# Shaping a nanobody against the bacterial UPF0102 protein DBX62_10245

A phenylalanine in a loop of the bacterial UPF0102 protein DBX62_10245 offers its ring to a cluster of side chains from the binder, a nanobody. Every structure and binding effect described here comes from computation, and none has been measured in an experiment.

Target sequence: MNNIERGKRGEYAALEYLLKQGYVYRDRNFRAAKCEIDLIVMDGDTLVFVEVKARHGSEYGTGREAVTAAKQRNIIKAAQIYAVNTGLIDNFIRFDVIEVDLDTLQVEHIIDAFRLN

Starting nanobody: EVQLLESGGGEVQPGGSLRLSCAASGFTFSSYFMSWYRQAPGKQREWVSVISRRGKTKYAESVKGRFTISRDNAKNTLYLQMSSLRAEDTAVYYCAKGNRVFNIRGADYWGQGTLVTVKP

The predicted pose of the binder on its target:
């Protein structure tokens, strides 16, 4: 399975999980300023930007540890563009990581994985 | 120049109440998220509460149900109503100007702070 197919499988599993938890879908694969946000959902009136990490087995401790500072900065820039473009600039914002085990399709959801600063 | 001037601190008994105010100038107050932070002696500054431009609020778990953040955009003033105060609420409280676009815990500028002491 190539990285594109792995990513799509992981994204579908992550979205299914979020919908079952009561999140509301907004967008996926949003591209801005050379960055891609995998999923964008609502948790009540909080706008949630989700990074999906698809893996075989638990090769690392947490998905949070795998998101570099440079990637965090890029995700934050893209989220700013999305919020301005959609007029959702008075909502609270959160950045989550979802790790998907591609063997079992089990999901680990890391809420509030990184913040502005 | 951005200026944030906190007031309303003082000494209070456990279970008591205080209302903090923050007079803001040097920016368009109504266009920014505003926050309260606090710093107890020997501890790192911690986030307390945030209010959006239009009045949406969030609170740190340790103060939820006891503190109420509010704003008066016409008076360029931020408030923190504190009730059911506990000894662990003793800290210097800071008014903070947030980011215009983002509303998560980020502060561009801080005030000088106002001391709240809850007697044991």
């Amino acid at each position: 399975m190539n990285n594109i197919e792995r990513g799509k499988r992981g994204e579908y599993a992550a979205l299914e999980y979020l919908l079952k938890q009561g999140y509301v879908y907004r967008d996926r694969n949003f591209r801005a300023a050379k960055c891609e946000i995998d999923l964008i959902v609502m948790d009540g009136d909080t706008l949630v930007f989700v990074e999906v990490k698809a893996r075989h087995g638990s090769e690392y401790g947490t998905g949070r540890e795998a998101v570099t500072a440079a990637k965090q900065r890029n995700i934050i820039k893209a989220a700013q563009i999305y919020a301005v473009n959609t007029g959702l600039i008075d909502n609270f914002i959160r950045f989550d990581v979802i790790e998907v085990d591609l063997d079992t399709l089990q999901v680990e959801h890391i809420i509030d994985a990184f913040r502005l600063n | 120049e951005v200026q944030l001037l906190e007031s309303g601190g003082g000494e209070v008994q456990p279970g008591g109440s205080l209302r903090l105010s923050c007079a803001a100038s040097g920016f368009t107050f109504s266009s920014y998220f505003m926050s309260w932070y606090r710093q107890a002696p020997g501890k790192q500054r911690e986030w307390v509460s945030v209010i959006s431009r239009r009045g949406k609020t969030k609170y740190a778990e340790s103060v939820k149900g006891r503190f109420t953040i509010s704003r008066d955009n016409a008076k360029n003033t931020l408030y923190l109503q504190m009730s059911s105060l506990r000894a662990e609420d003793t800290a210097v409280y800071y008014c903070a100007k947030g980011n215009r676009v983002f509303n998560i815990r980020g502060a561009d500028y801080w005030g000088q702070g106002t001391l709240v002491t809850v007697k044991p």

Residues are numbered sequentially along each chain, without an antibody scheme. The ring belongs to target Phe92, and binder Phe33, Val50, Lys56 and Lys58 surround it. Nearby, target Asp90 forms a hydrogen bond with binder Ser52 and a salt bridge with Arg53, both in the CDR2 loop. The binder's CDR3 loop reaches target Ile93, Arg115 and the helix carrying Gln80.

Each candidate adds binder mutations to the running best, initially this starting design, and is compared with it.

## CDR3 at the helix, CDR2 at the loop

The first candidate is p.Phe102Gly, which removes a CDR3 ring resting on target Ala79, Gln80 and Ile93. It ranks higher and becomes the running best. Gly102 only grazes target Ile89 and Asn91 to Ile93, while binder Arg53 loses its salt bridge and a hydrogen bond to the Ile89 backbone. These contacts do not explain the gain; perhaps glycine lets the loop settle with less strain.

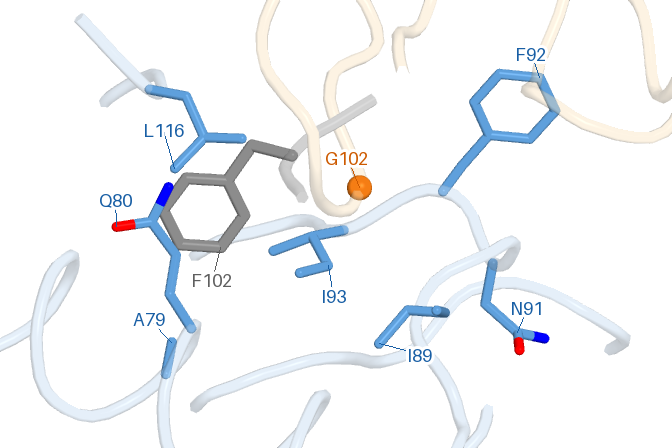
The p.Phe102Gly site, with the old side chain in gray, the new residue in orange and target residues, including Gln80, Phe92 and Ile93, in blue. Each close-up shows one of several predicted models, with close polar atoms joined by dashes; the discussion ignores those that don't recur across predictions.

Next comes p.Asn99Asp + p.Val101Ile + p.Gly102Lys, all in CDR3. Asn99 brushes target Gln80, Val101 leans on it, and Gly102 skims the stretch around Phe92. The candidate ranks far lower and is dropped. It has no reliable pose, so crowding by Lys102 is only one possible cause.

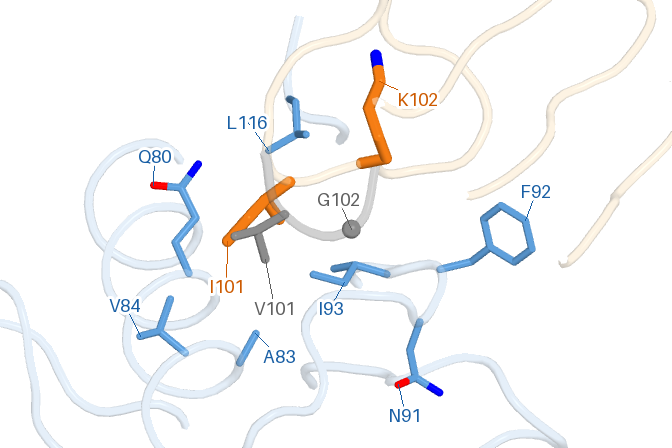
Mutations p.Val101Ile + p.Gly102Lys, shown with target Gln80, Val84, Phe92 and Ile93.

In CDR2, p.Arg53Trp + p.Lys56Arg + p.Lys58Phe replaces an arginine whose backbone bonds to target Asp90 and two lysines lying against Phe92. The set is predicted to be severely damaging and is discarded, with no dependable placement on the target. Losing two positive charges near target Asp45 and Asp90 may be responsible.

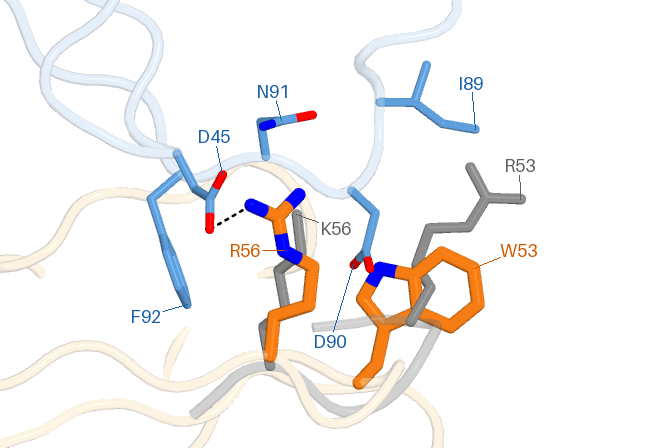
Mutations p.Arg53Trp + p.Lys56Arg, shown with target Asp45, Asp90 and Phe92.

The candidate p.Lys56Arg + p.Asn99Phe + p.Val101Phe spans both loops. Lys56 lies on target Phe92, while Val101 and, faintly, Asn99 meet Gln80. The modelled interaction gets stronger, and all three mutations are kept. Arg56 forms salt bridges with target Asp45 and Asp90 and rests on Asn91 and Phe92. Phe99 finds target Leu116, and Phe101 covers Gln80, Ala83 and Ile89. Arginine's broad charged group suits a pair of carboxylates, and the rings probably bury nonpolar surface, but their separate shares are unknown.

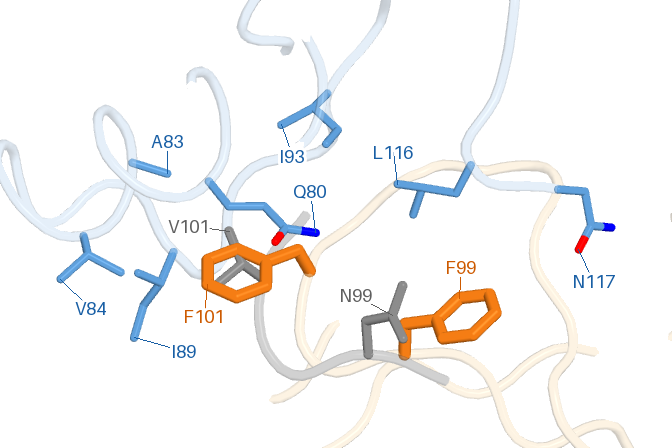
Mutations p.Asn99Phe + p.Val101Phe beside target Gln80, Ala83, Ile89 and Leu116.

With p.Phe101Gly, the ring on target Gln80, Ala83 and Ile89 is removed. This candidate is far inferior by the score, so Phe101 stays. Glycine retains only a glancing contact with Ile89, which suggests that this position needs a side chain to fill the space beside the helix.

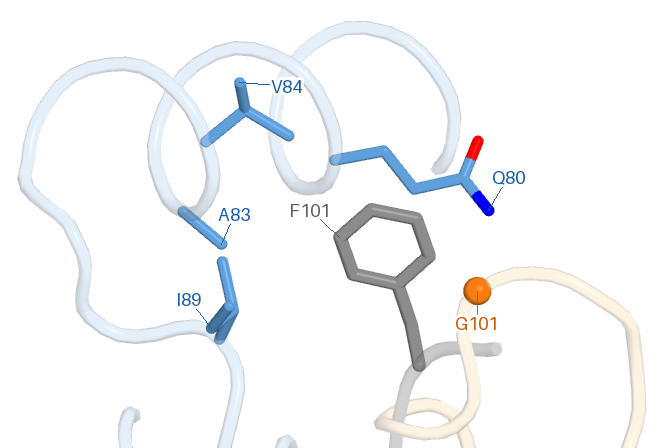
Mutation p.Phe101Gly facing target Gln80, Ala83, Val84 and Ile89.

The combination p.Phe33Ser + p.Val50Ile + p.Ser52Tyr alters CDR1 and CDR2. Phe33 contacts target Asp90 and Phe92, Val50 contacts Phe92, and Ser52 hydrogen-bonds to Asp90. It ranks much lower and is set aside. No trustworthy pose emerges; removing one ring and adding another may distort the cradle around Phe92.

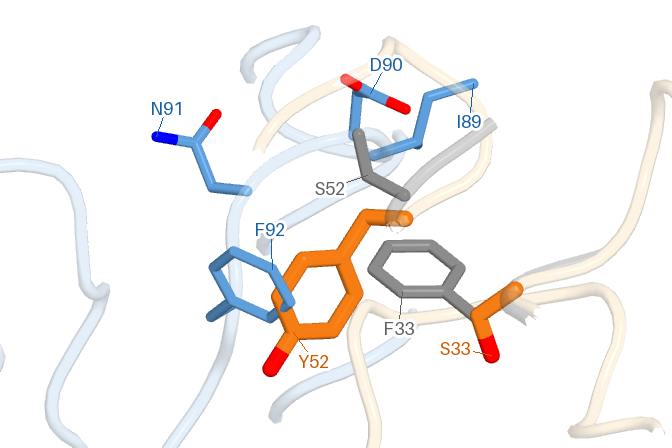
Mutations p.Phe33Ser + p.Ser52Tyr, overlaid on the earlier design's pose near target Asp90 and Phe92.

## The target's C-terminal end and the rim of Asp90

In p.Arg54Leu + p.Asn103Gly + p.Gly106Asp, the CDR2 residue Arg54 starts against target Asp90. In CDR3, Asn103 touches target Arg115 and Leu116, and Gly106 has no lasting partner. Together the mutations are predicted to stabilize the complex, and they join the running best. Leu54 preserves the packing and backbone hydrogen bond to Asp90, and Gly103 makes little contact. Asp106 now lies against Arg115 and Leu116 and hydrogen-bonds to the Leu116 backbone, while the backbone of binder Ala107 bonds to target Asn117. A closer fit along the target's tail is a plausible reason, though no single mutation can take the credit.

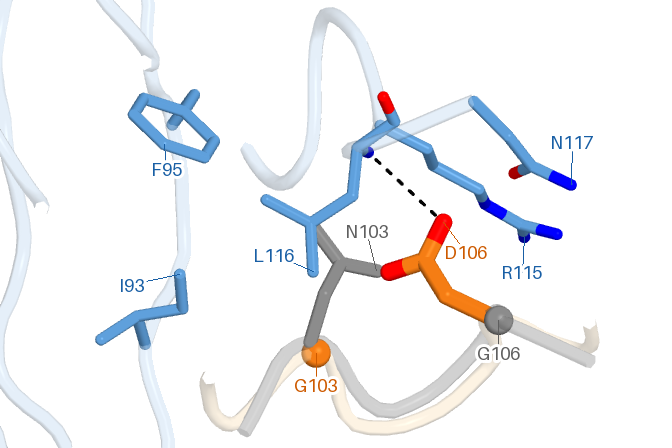
Mutations p.Asn103Gly + p.Gly106Asp alongside target Arg115, Leu116 and Asn117.

The mutation p.Arg100Gly removes a long CDR3 side chain from a residue that scarcely reaches target Ile89. It is predicted to be advantageous and is carried forward. Gly100 is just as peripheral, but CDR2 gains contacts: Ser52 meets target Phe92, Arg53 regains its Asp90 salt bridge, and Arg56 hydrogen-bonds to Asn91. The benefit seems indirect, possibly a small reseating of the binder.

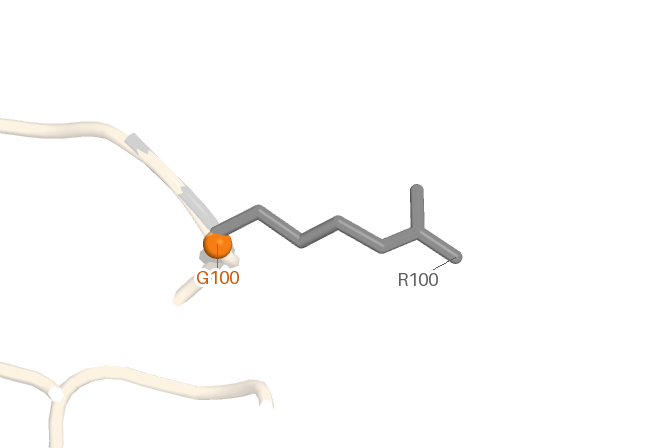
Mutation p.Arg100Gly, with no target residue near enough to be drawn.

Arg53 now holds target Asp90 through both its backbone and its charge, and p.Arg53Leu makes that side chain nonpolar. The modelled interaction gets weaker, so arginine remains. Leu53 keeps the backbone bond but cannot form the salt bridge, and binder Arg56 loses its bond to Asn91. The charge pairing therefore appears useful.

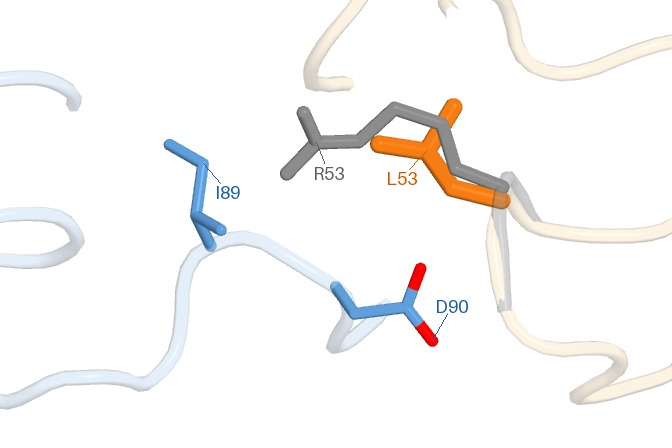
Mutation p.Arg53Leu next to target Ile89 and Asp90.

The candidate p.Arg53Phe + p.Lys58Tyr + p.Gly100Val changes the same arginine along with Lys58, which pairs with target Asp45 and flanks Phe92, and Gly100, at the edge of Ile89. It ranks far below the running best and is rejected. Its pose is too uncertain to read, but neither aromatic residue could replace the salt bridge of its predecessor, which may account for the drop.

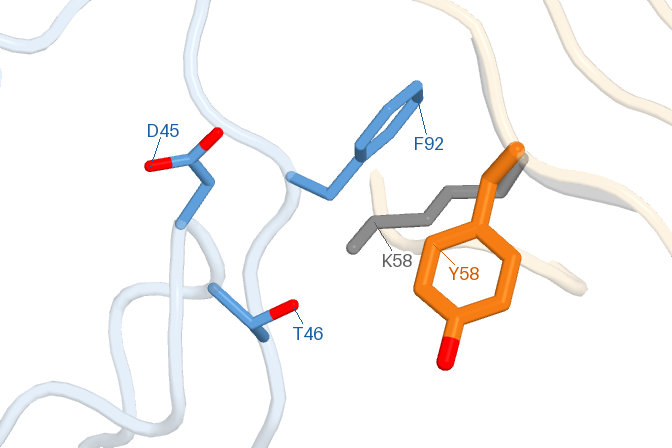
Mutation p.Lys58Tyr, shown with target Asp45, Thr46 and Phe92.

Back in CDR3, p.Phe99Arg replaces the ring lying on target Leu116 and Asn117. This is predicted to destabilize the complex greatly, and Phe99 is retained. Arg99 touches the same two residues, yet the hydrogen bonds from binder Ala107 to Asn117 and Arg56 to Asn91 disappear, even as CDR2 gains others to the target backbone. A charged group is probably a poor substitute for a ring beside leucine.

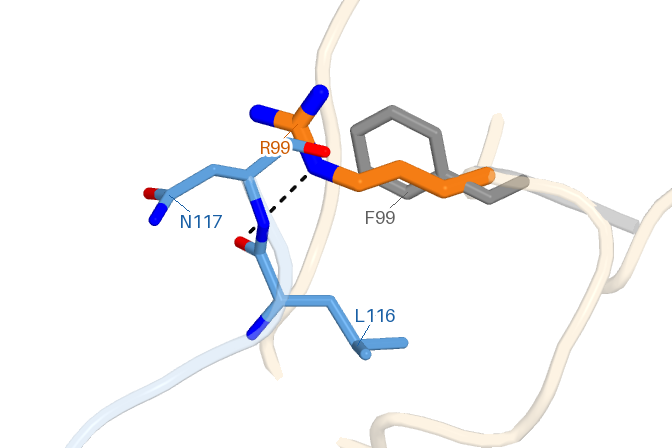
Mutation p.Phe99Arg beside target Leu116 and Asn117.

## Around Asp45, Phe92 and the Ile93 strand

The mutation p.Arg53His puts a shorter, mostly neutral side chain in place of the arginine paired with target Asp90. It ranks much lower and is not kept. The binder adopts a different pose, in which His53 only brushes target Asp45. Arg53 may thus help set the orientation of CDR2.

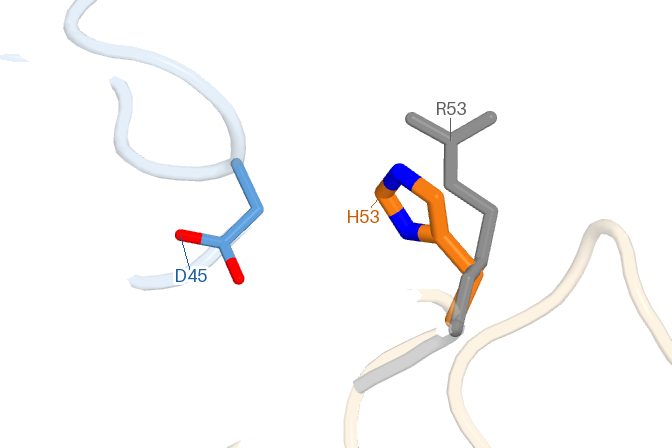
Mutation p.Arg53His near target Asp45, with the old binder overlaid on the new pose.

Gly103 in CDR3 makes only faint contact with target Phe92 and Ile93, and p.Gly103Met gives it a long nonpolar side chain. The candidate is far inferior by the score, leaving glycine in place. Met103 reaches target Ile93, Phe95, Arg115 and Leu116, but contacts shift elsewhere: binder Phe101 leaves Ile89, Ser52 leaves Phe92, and Arg56 loses its Asn91 hydrogen bond. Added bulk may buy local packing at the expense of the overall fit.

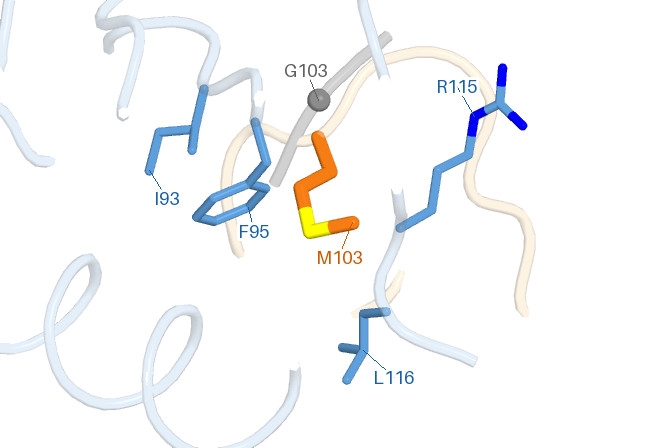
Mutation p.Gly103Met among target Ile93, Phe95, Arg115 and Leu116.

Three starting residues return in p.Arg56Lys + p.Gly102Phe + p.Asp106Gly. At this stage Arg56 bridges target Asp45 and Asp90, Gly102 shares a backbone-to-backbone hydrogen bond with Ile93, and Asp106 bonds to the Leu116 backbone. The modelled interaction gets much weaker, and the reversions are dropped. Lys56 touches only Phe92, Phe102 rests on Gln80, and Gly106 hardly meets Leu116. Binder Gly103 takes over the Ile93 bond, but Lys58 loses its Asp45 salt bridge. The thinner polar network is a likely cause, with no one mutation isolated.

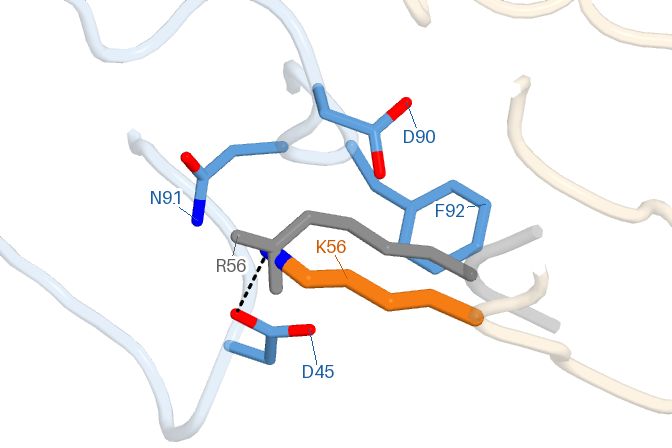
Mutation p.Arg56Lys facing target Asp45, Asp90, Asn91 and Phe92.

The candidate p.Arg53Tyr + p.Arg56His + p.Ile104Trp exchanges both arginines paired with target Asp90, plus a CDR3 isoleucine resting on Phe92. It is predicted to be highly damaging and goes no further. The binder cannot be placed with confidence, so lost charge and excess bulk remain conjectures.

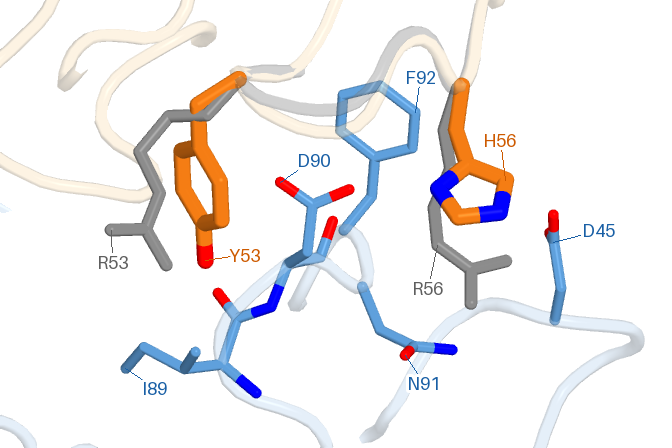
Mutations p.Arg53Tyr + p.Arg56His, overlaid on the earlier design's pose near target Asp45, Asp90 and Phe92.

In CDR2, p.Ser52Arg adds a positive charge where serine hydrogen-bonds to target Asp90 and touches Phe92. The candidate ranks far lower, and Ser52 stays. Arg52 forms a salt bridge with target Asp45 and bonds to the Asp90 backbone, but binder Arg56 loses its Asp90 salt bridge and its hold on Asn91. The two arginines probably compete for the same space.

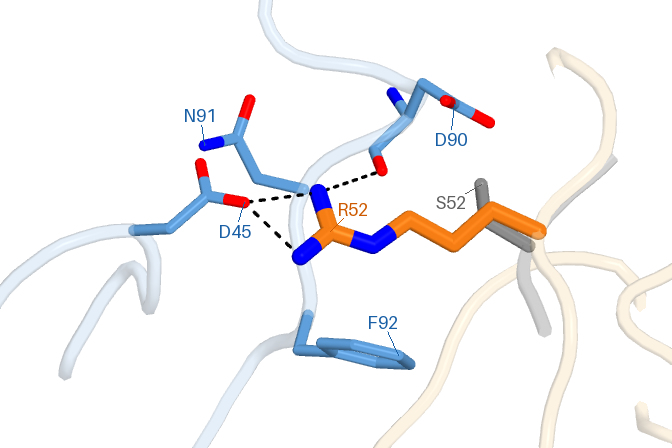
Mutation p.Ser52Arg among target Asp45, Asp90, Asn91 and Phe92.

The mutation p.Thr57Val swaps a hydroxyl for a methyl group at a CDR2 position on the fringe of target Phe92. It is predicted to be tolerated, ranking about the same, and the running best keeps Thr57. Val57 is equally marginal, which may be why the exchange matters so little.

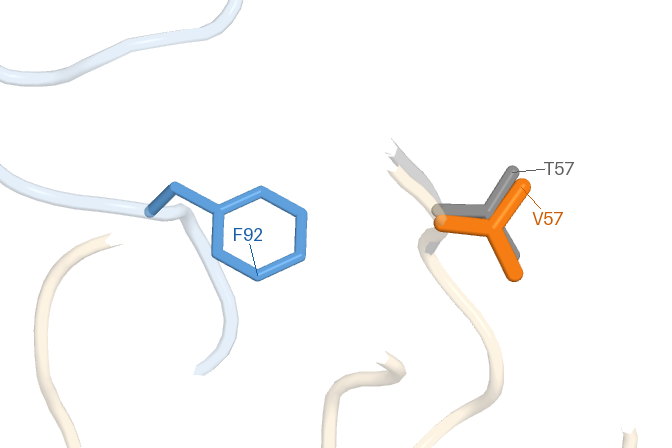
Mutation p.Thr57Val near target Phe92.

## The interface as a whole

The overall best design carries p.Arg54Leu + p.Lys56Arg + p.Asn99Phe + p.Arg100Gly + p.Val101Phe + p.Phe102Gly + p.Asn103Gly + p.Gly106Asp. It ranks far higher than the start, and its interface is predicted with confidence.

Its sequence: EVQLLESGGGEVQPGGSLRLSCAASGFTFSSYFMSWYRQAPGKQREWVSVISRLGRTKYAESVKGRFTISRDNAKNTLYLQMSSLRAEDTAVYYCAKGFGFGGIRDADYWGQGTLVTVKP

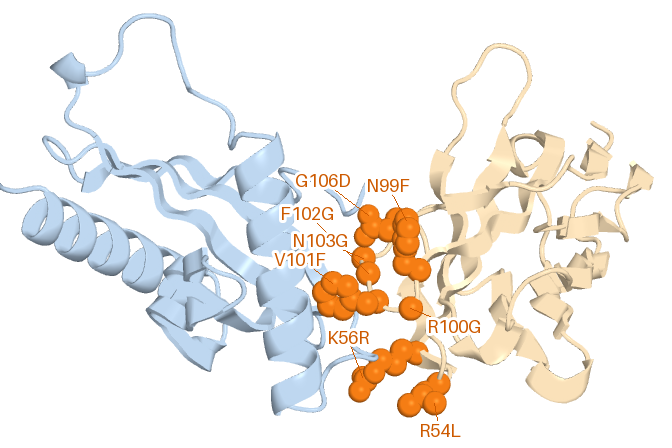
The whole final complex, with the target in pale blue, the binder in pale orange and the side chains that differ from the start as orange spheres.

The predictions favor a binder that encloses target Phe92 and meets the neighboring aspartates with well-placed positive charges. Binder Phe33, Val50, Ser52 and Ile104 line the ring, with the small serine also bonding to Asp90. Arg53 pairs with target Asp90, Lys58 with Asp45, and Arg56 with both.

In CDR3, they favor aromatic side chains at 99 and 101, against target Leu116 and the Gln80 and Ile89 surface, interleaved with glycines at 100, 102 and 103. In that arrangement the binder backbone bonds to target Ile93. Asp106 adds a hydrogen bond to the target's tail, although its support, like that for Arg56 and Lys58, comes only from combined mutations.

The predictions argue against removing the charge at 53, trading the ring at 99 for arginine or the ring at 101 for glycine, and placing bulky side chains at 52, 102 or 103, even when these make additional contacts of their own.